# Mutating an antibody Fv against a fungal Tudor domain

A methionine protrudes from the N-terminal loop of the target, a hypervirulence associated protein TUDOR domain-containing protein from Dikarya. The starting antibody met it with both chains and also reached across the neighboring strands. All structures and binding effects here were computed, and none was measured.

Target: MSSPKYMEGQKVEYHPIGGEHSSRTSTSTGKIIRVITEPDAAGSARVTVNASPHDPRYEIENDNTGKRSAVKEDNIERAIE

Starting Fv: VH: QVQLVQSGAEVKKPGSSVKVSCKASGGSLSYSPVSWVRQAPGQGLEWMGWIVQYFQKTNYAQKFQGRVIITADESSNTAYMELNSLKSEDTAVYYCAKNTHLTSRGPDSHSVFLLGIWGQGTMVTVSS VL: DIVLTQTPLSLPVSLGDQASISCRSSQSLVDSNGNNVLHWYLQKPGQSPKLLIYKASNRVSGVPDRFSGSGSGTDFTLKISRVEAEDLGVYFCSQSLQLFRYTFGAGTKLELK

Folding the sequences together gives this model.
């Protein structure tokens, strides 16, 4: 399914930096603030993400740092709440 | 900025049903819950349930399970609440409300979700 | 369900009085990030509720500093240092500890003597 799997407010385990291969980064936990399905600026750095309904981005607030990053769905390991 | 506009007031007889609409403008309802909350005259606020439009996923308060049906139509960006088998105690203003998140500055910087955007309310009167 | 108990249910005041409203929760409202997820709304006659205070003590932008929220865990207080006519209405506490399963206190009607 290429449509969004996660909704706003869900807590998730995810990779905040890098690609979808987790071997290069540890996971973090955070809260989904927005589901982004069209091109928009996202994250603390306000980077434009080229999102669509079939290739969404998730703006996630990191539980430890409070910083926001926008990640692809493949960078989310699982919902934890 | 998102605004929620609800359908007009209704007068109903006991035993009938009511369906209240809640149309969003200025943003999509697709991926976040829309809640329905009611308030009987002179009483407090009572959460009834929510829907996430995209997933067509609902959650109902136990008190209303079996009598309430919450739906949403993606093409019209509208949520609906239908309450069946109406009784006089169902006389209330019915609100739709959308989740928003708020971030505080300083050491408690983590965001919280709450009901931040409310429709104007729909009075439903149930009388014989 | 988390039960919120507000006291008093009616609070008659004169303009200029200090007002104090209590909200007690049946369980701790501290989330996994250490935040107290207790919020205060004001509902003026004929209007929908409007958010005043979130996370126990954070004023929404535009809310006057005569409003202050305090408390933690299960016991929370909203204070108005000098009541003005525009402050009259019904105050509700609300919790958002459980994702999207909100509950509300019964409300406190702030009204003129």
């Amino acid at each position: 399914m290429s449509s969004p799997k996660y909704m706003e407010g869900q807590k998730v385990e995810y990779h905040p930096i890098g690609g979808e291969h987790s071997s290069r980064t540890s996971t973090s936990t955070g809260k989904i603030i927005r589901v982004i399905t069209e091109p928009d600026a996202a994250g603390s750095a306000r980077v434009t993400v080229n999102a669509s309904p079939h290739d969404p981005r998730y703006e996630i607030e990191n539980d430890n740092t409070g910083k926001r990053s926008a990640v692809k769905e493949d960078n989310i390991e699982r919902a934890i709440e | 900025q998102v605004q929620l506009v609800q359908s007009g007031a209704e007068v109903k007889k006991p035993g009938s049903s009511v369906k209240v609409s809640c149309k969003a403008s200025g943003g999509s309802l697709s991926y976040s819950p829309v809640s329905w909350v009611r308030q009987a005259p002179g009483q407090g606020l009572e959460w009834m349930g929510w829907i996430v439009q995209y997933f067509q996923k609902t959650n109902y308060a136990q008190k209303f399970q079996g009598r309430v049906i919450i739906t949403a139509d993606e093409s019209s960006n509208t949520a609906y609440m239908e309450l069946n088998s109406l009784k006089s105690e169902d006389t209330a203003v019915y609100y739709c409300a959308k989740n928003t998140h708020l971030t505080s500055r300083g050491p408690d910087s983590h965001s919280v979700f709450l009901l931040g955007i409310w429709g104007q309310g729909t009075m439903v009167t149930v009388s014989s | 369900d988390i039960v919120l108990t507000q006291t008093p249910l009616s609070l008659p005041v004169s303009l200029g009085d200090q007002a104090s409203i209590s909200c007690r929760s049946s369980q701790s409202l501290v989330d996994s990030n250490g935040n107290n997820v207790l919020h205060w709304y004001l509902q003026k006659p004929g209007q929908s509720p409007k958010l005043l205070i979130y996370k126990a003590s954070n004023r929404v932008s535009g809310v006057p500093d005569r409003f202050s929220g305090s408390g933690s865990g299960t016991d929370f207080t909203l204070k108005i240092s000098r009541v003005e006519a525009e402050d009259l209405g019904v105050y509700f506490c609300s919790q958002s500890l459980q994702l999207f399963r909100y509950t509300f206190g019964a409300g406190t009607k702030l009204e003129l003597k």

Numbering runs sequentially along each chain. Each variant was built from, and compared with, the best design so far, called the incumbent.

## Light-chain S96→N/L99→P

In CDR-L3, S96 had no lasting target contact, while L99 rested on target G9. The predicted effect was neutral, and the incumbent stayed. N96 remained uninvolved, and P99 only grazed target G9 and K31. Hydrogen bonds gained at target S3 and E8 may have offset those lost at D63 and R68.

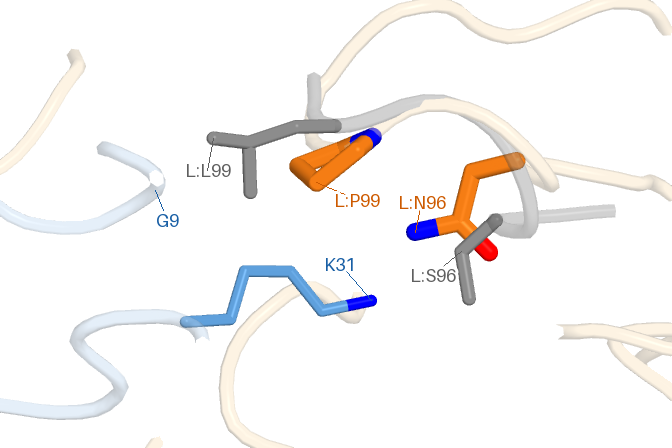
Light-chain S96→N/L99→P near target G9 and K31, with the old binder overlaid on the new pose (old side chains gray, new orange, target blue). The close-ups each come from a single predicted structure, whose polar contacts are dashed; only those that persist from model to model count as bonds in the text.

## Heavy-chain T100→G/H110→R

In CDR-H3, T100 made no consistent contact, and H110 lay against target D63, hydrogen-bonding its backbone. The variant tied with the incumbent and was dropped. G100 touched nothing steadily, while R110 bonded to the target backbone at D63 and N64 and leaned on G66. Reaching further along this loop brought no evident benefit.

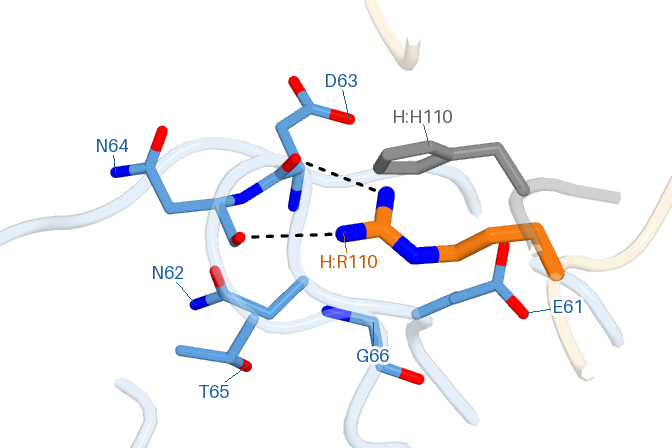
Heavy-chain H110→R beside target E61 through G66.

## Heavy-chain Y54→N and light-chain F100→L

Heavy-chain Y54 covered target S3 and P4 and hydrogen-bonded to S3; light-chain F100 touched M7. The variant was inferior by the score. No reliable complex emerged, perhaps because rings cover proline and methionine better than these smaller replacements.

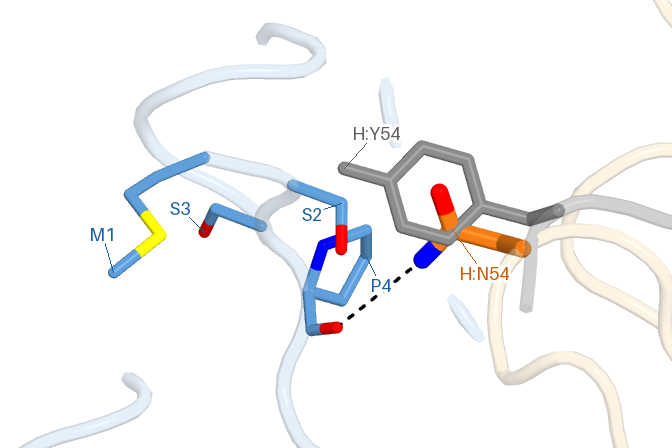
Heavy-chain Y54→N beside target M1 through P4.

## Heavy-chain Y31→F/D108→G

Y31, in CDR-H1, contacted target P4, V35 and T37 and shared a backbone hydrogen bond with E8. D108, in CDR-H3, had no stable partner. The predicted effect was positive, making this the incumbent. F31 kept the tyrosine's contacts, G108 skimmed target residues 62–66, and light-chain F100 gained contact with target G9. Removing a negative charge near target D63 may have helped, though neither mutation was tested alone.

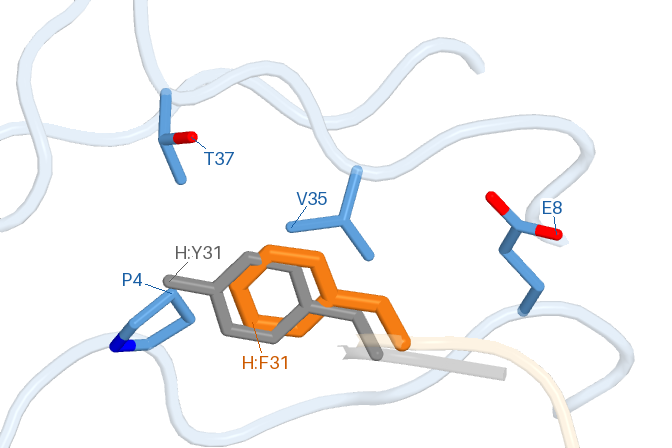
Heavy-chain Y31→F among target P4, E8, V35 and T37.

## Heavy-chain W50→M/V112→Y

W50 sat against target M7, and V112 brushed K31. This variant proved far inferior by the score, with no dependable pose. Methionine may have offered M7 too little surface, or tyrosine may have crowded CDR-H3.

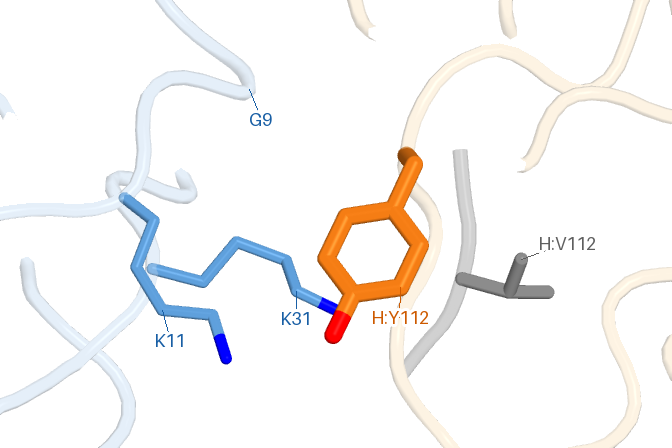
Heavy-chain V112→Y overlaid on the earlier pose, near target G9, K11 and K31.

## Heavy-chain V52→G and light-chain S32→W/F100→N

Heavy-chain V52 and light-chain F100 both touched target M7, with F100 also reaching G9. Light-chain S32 hydrogen-bonded to target K11. The predicted effect was strongly negative, and the binding mode became uncertain. Two mutations stripped hydrophobic surface from around M7, while the third put bulk at a polar contact; any could have contributed.

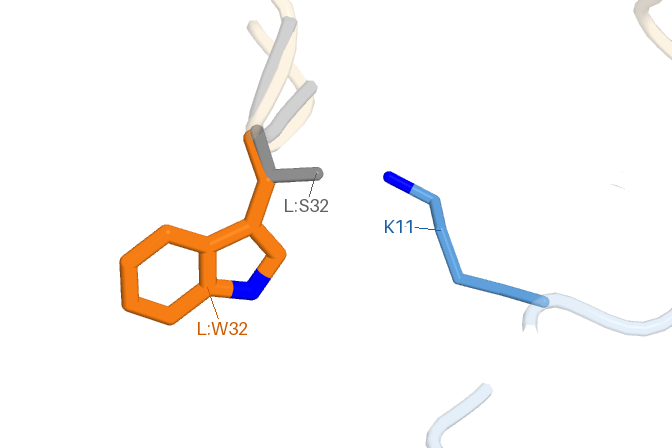
Light-chain S32→W overlaid on the earlier pose, beside target K11.

## Heavy-chain S32→T/Y54→D/F113→Y

S32 lay against target E8, Y54 against S3 and P4, and F113 across E8, G9, K31 and I33. By the score, the variant was much inferior. T32 stayed on target E8, and Y113 formed hydrogen bonds to E8 and the I33 backbone. D54, however, lost steady contact, and the light chain lost contacts with target K11 and G9. The new bonds apparently could not make up for these losses.

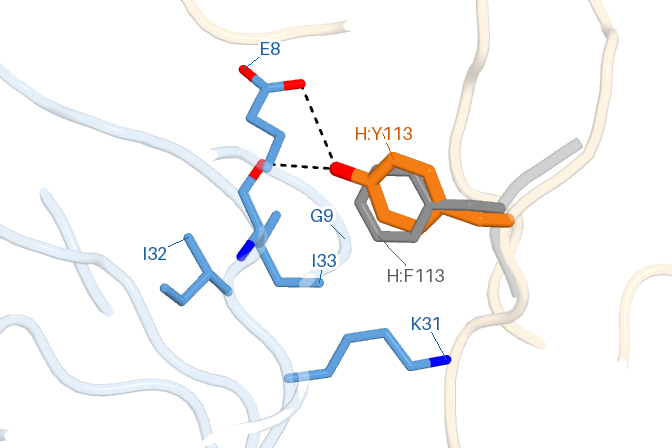
Heavy-chain F113→Y among target E8, G9, K31, I32 and I33.

## Heavy-chain W50→V/F113→H

W50 flanked target M7, while F113 spanned E8, G9, K31 and I33. The predicted effect was sharply negative, and the antibody could not be placed with confidence. Each position had now been changed in two poor variants, suggesting, without isolating either, that the original aromatics suited these surfaces.

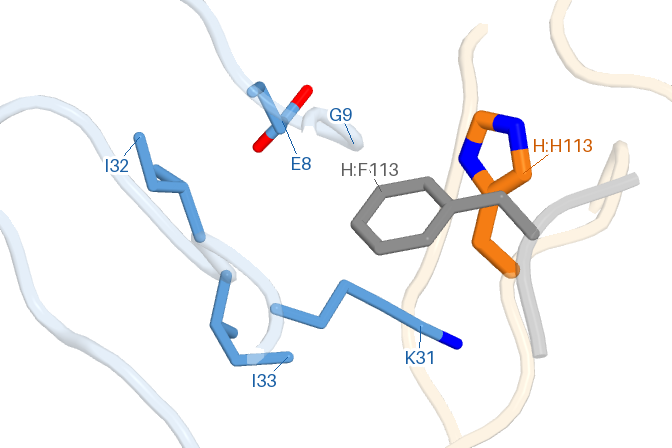
Heavy-chain F113→H near target E8, G9, K31, I32 and I33.

## Heavy-chain H110→K and light-chain N33→A

In the incumbent, heavy-chain H110 used its backbone to hydrogen-bond target E61, and light-chain N33 bonded to K11 and D63. The variant was superior by the score and took over. K110 only grazed target E61, A33 settled against D63, and light-chain S32 switched its hydrogen bond from K11 to D63. Positive charge could suit this acidic patch, but the earlier arginine variant had merely tied, so the CDR-L1 rearrangement may have mattered.

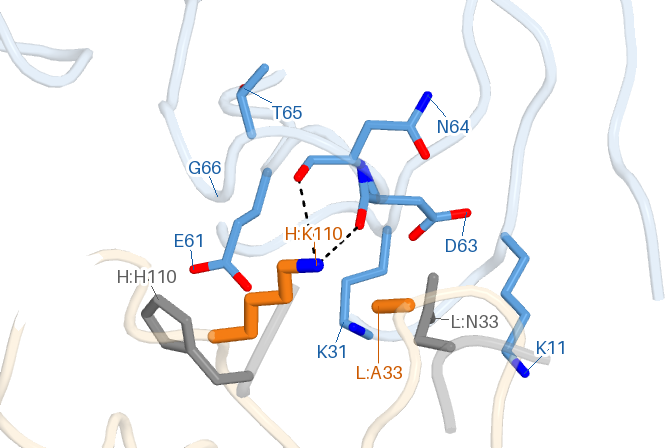
Heavy-chain H110→K and light-chain N33→A near target K11, K31, E61 and D63.

## Heavy-chain F31→W/F55→D and light-chain N35→H

Heavy-chain F31 touched target P4, E8, V35 and T37, and F55 lay along P4 through M7. Light-chain N35 scarcely reached target K31. The result was far inferior by the score and lacked a trustworthy pose. Trading F55's broad ring for a charge is a plausible cause, as is crowding by W31.

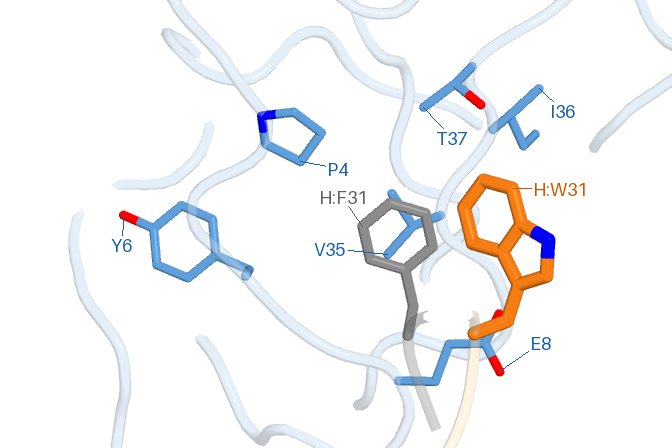
Heavy-chain F31→W overlaid on the earlier pose, near target P4, E8, V35 and T37.

## Heavy-chain G108→S/S109→P and light-chain D31→E

All three were marginal contacts: heavy-chain G108 with target T65, S109 with G66, and light-chain D31 with K11 and K31. The score was essentially unchanged, so the incumbent remained. S108 had no steady contact, and P109 brushed target E61. The longer E31 formed salt bridges with both target lysines but approached D63, whose like charge may have canceled the gain.

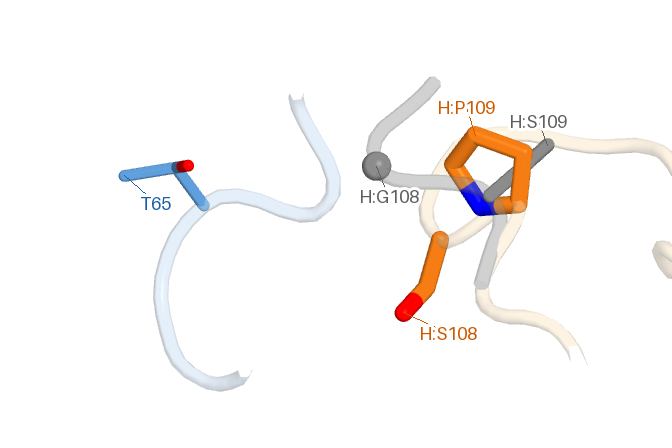
Heavy-chain G108→S/S109→P near target T65.

## Light-chain D31→Q/S32→Y

In CDR-L1, D31 lightly touched target K11 and K31, and S32 hydrogen-bonded to D63. The predicted effect was negative. Q31 bonded to target K31, while Y32 bonded to and covered D63, which light-chain A33 no longer contacted. Losing an acid near the lysines, or adding bulk at position 32, may explain the decline.

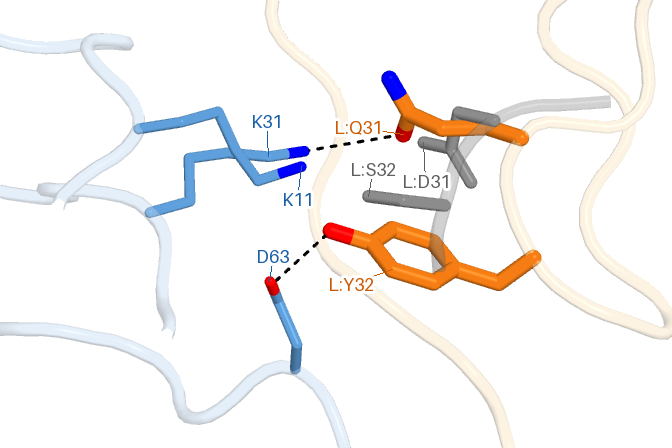
Light-chain D31→Q/S32→Y near target K11, K31 and D63, with the old binder overlaid on the new pose.

## Heavy-chain F31→Y/S32→T/P33→A

All three CDR-H1 residues touched target E8, P33 only faintly; F31 also reached P4, V35 and T37. This variant was superior by the score and became the incumbent. The restored Y31 kept its backbone bond to target E8 and contacted E8 and V35. T32 added a hydrogen bond to the E8 backbone, while A33 made no steady contact. T32 had lacked that bond in its earlier variant, so removing proline may have let the loop adjust.

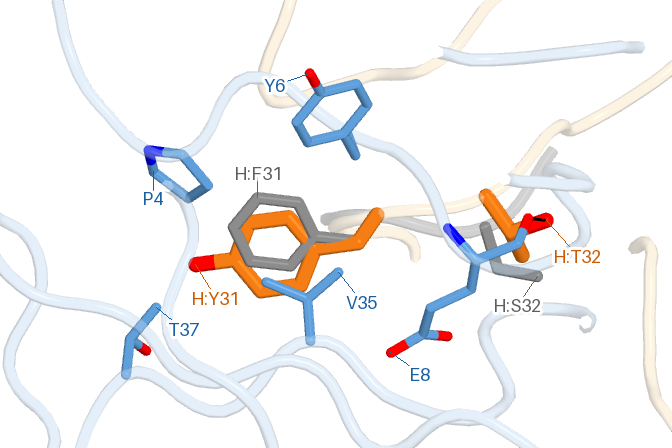
Heavy-chain F31→Y/S32→T near target P4, Y6, E8, V35 and T37.

## Heavy-chain S111→I and light-chain D31→E

Heavy-chain S111 bonded to target K31 and E61 through its backbone, and to E61 and R68 through its hydroxyl. Light-chain D31 now formed a salt bridge with target K31. The predicted effect was strongly negative. I111 kept the backbone bonds and touched target I33 and E61, but E31 disengaged, and heavy-chain T32 and T103 lost hydrogen bonds. Since D31→E had appeared in a neutral variant, the missing hydroxyl is the likelier cause.

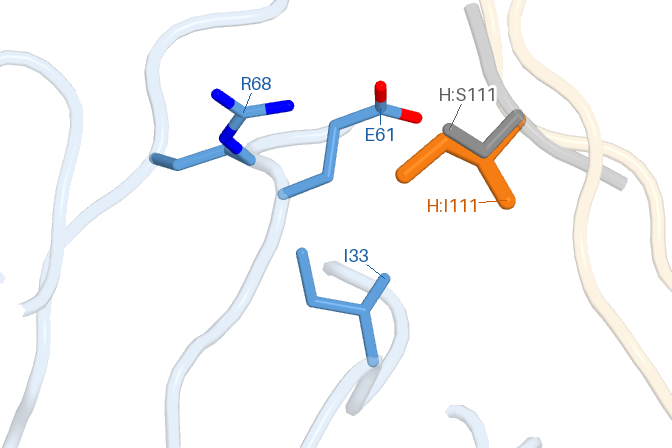
Heavy-chain S111→I beside target I33, E61 and R68.

## Heavy-chain T103→W and light-chain L97→N

Heavy-chain T103 hydrogen-bonded to target R68, and light-chain L97 grazed K11. The variant came out far inferior by the score. W103 hardly reached target R68, N97 had no lasting contact, and CDR-H1 loosened around target E8. The first variant had lost the R68 bond without penalty, so tryptophan's bulk or the light-chain change probably contributed.

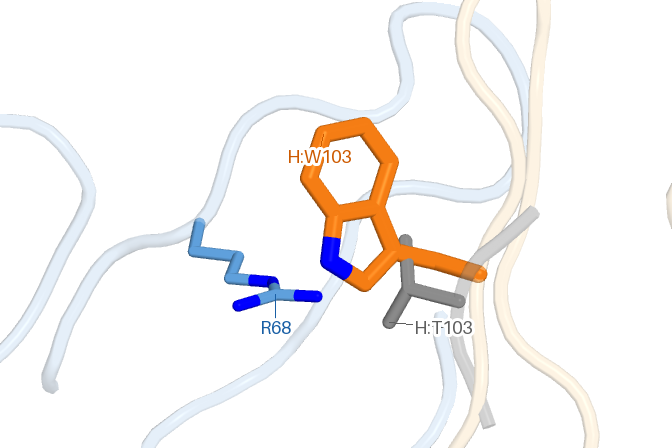
Heavy-chain T103→W beside target R68.

## What the predictions favor

The overall best carried heavy-chain S32→T/P33→A/D108→G/H110→K and light-chain N33→A. It was far superior to the start by the score, with a confidently predicted interface.

Final Fv: VH: QVQLVQSGAEVKKPGSSVKVSCKASGGSLSYTAVSWVRQAPGQGLEWMGWIVQYFQKTNYAQKFQGRVIITADESSNTAYMELNSLKSEDTAVYYCAKNTHLTSRGPGSKSVFLLGIWGQGTMVTVSS VL: DIVLTQTPLSLPVSLGDQASISCRSSQSLVDSAGNNVLHWYLQKPGQSPKLLIYKASNRVSGVPDRFSGSGSGTDFTLKISRVEAEDLGVYFCSQSLQLFRYTFGAGTKLELK

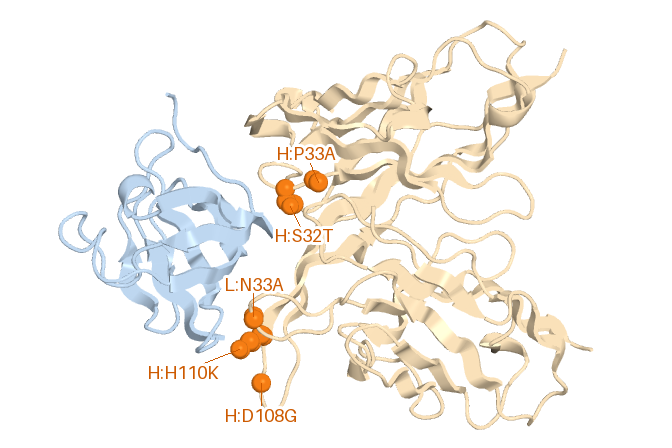
The final complex, with the target pale blue, the binder pale orange and side chains differing from the start as orange spheres.

Although mutations were always tested in combination, the predictions favor hydrophobic cover for the target's N-terminal loop: heavy-chain W50 and V52 with light-chain F100 around M7, and heavy-chain Y54 and F55 along S3 to M7. Target E8 suits backbone bonding from heavy-chain Y31 and T32, and the patch from G9 to I33 suits the nonpolar ring of heavy-chain F113.

On the charged side, they favor small hydroxyl residues at heavy-chain 103 and 111 facing target R68 and E61, an acid at light-chain 31 facing K31, and compact light-chain S32 and A33 beside D63. Shrinking the aromatics, making them polar, or filling the small polar positions with bulky hydrophobes is best avoided.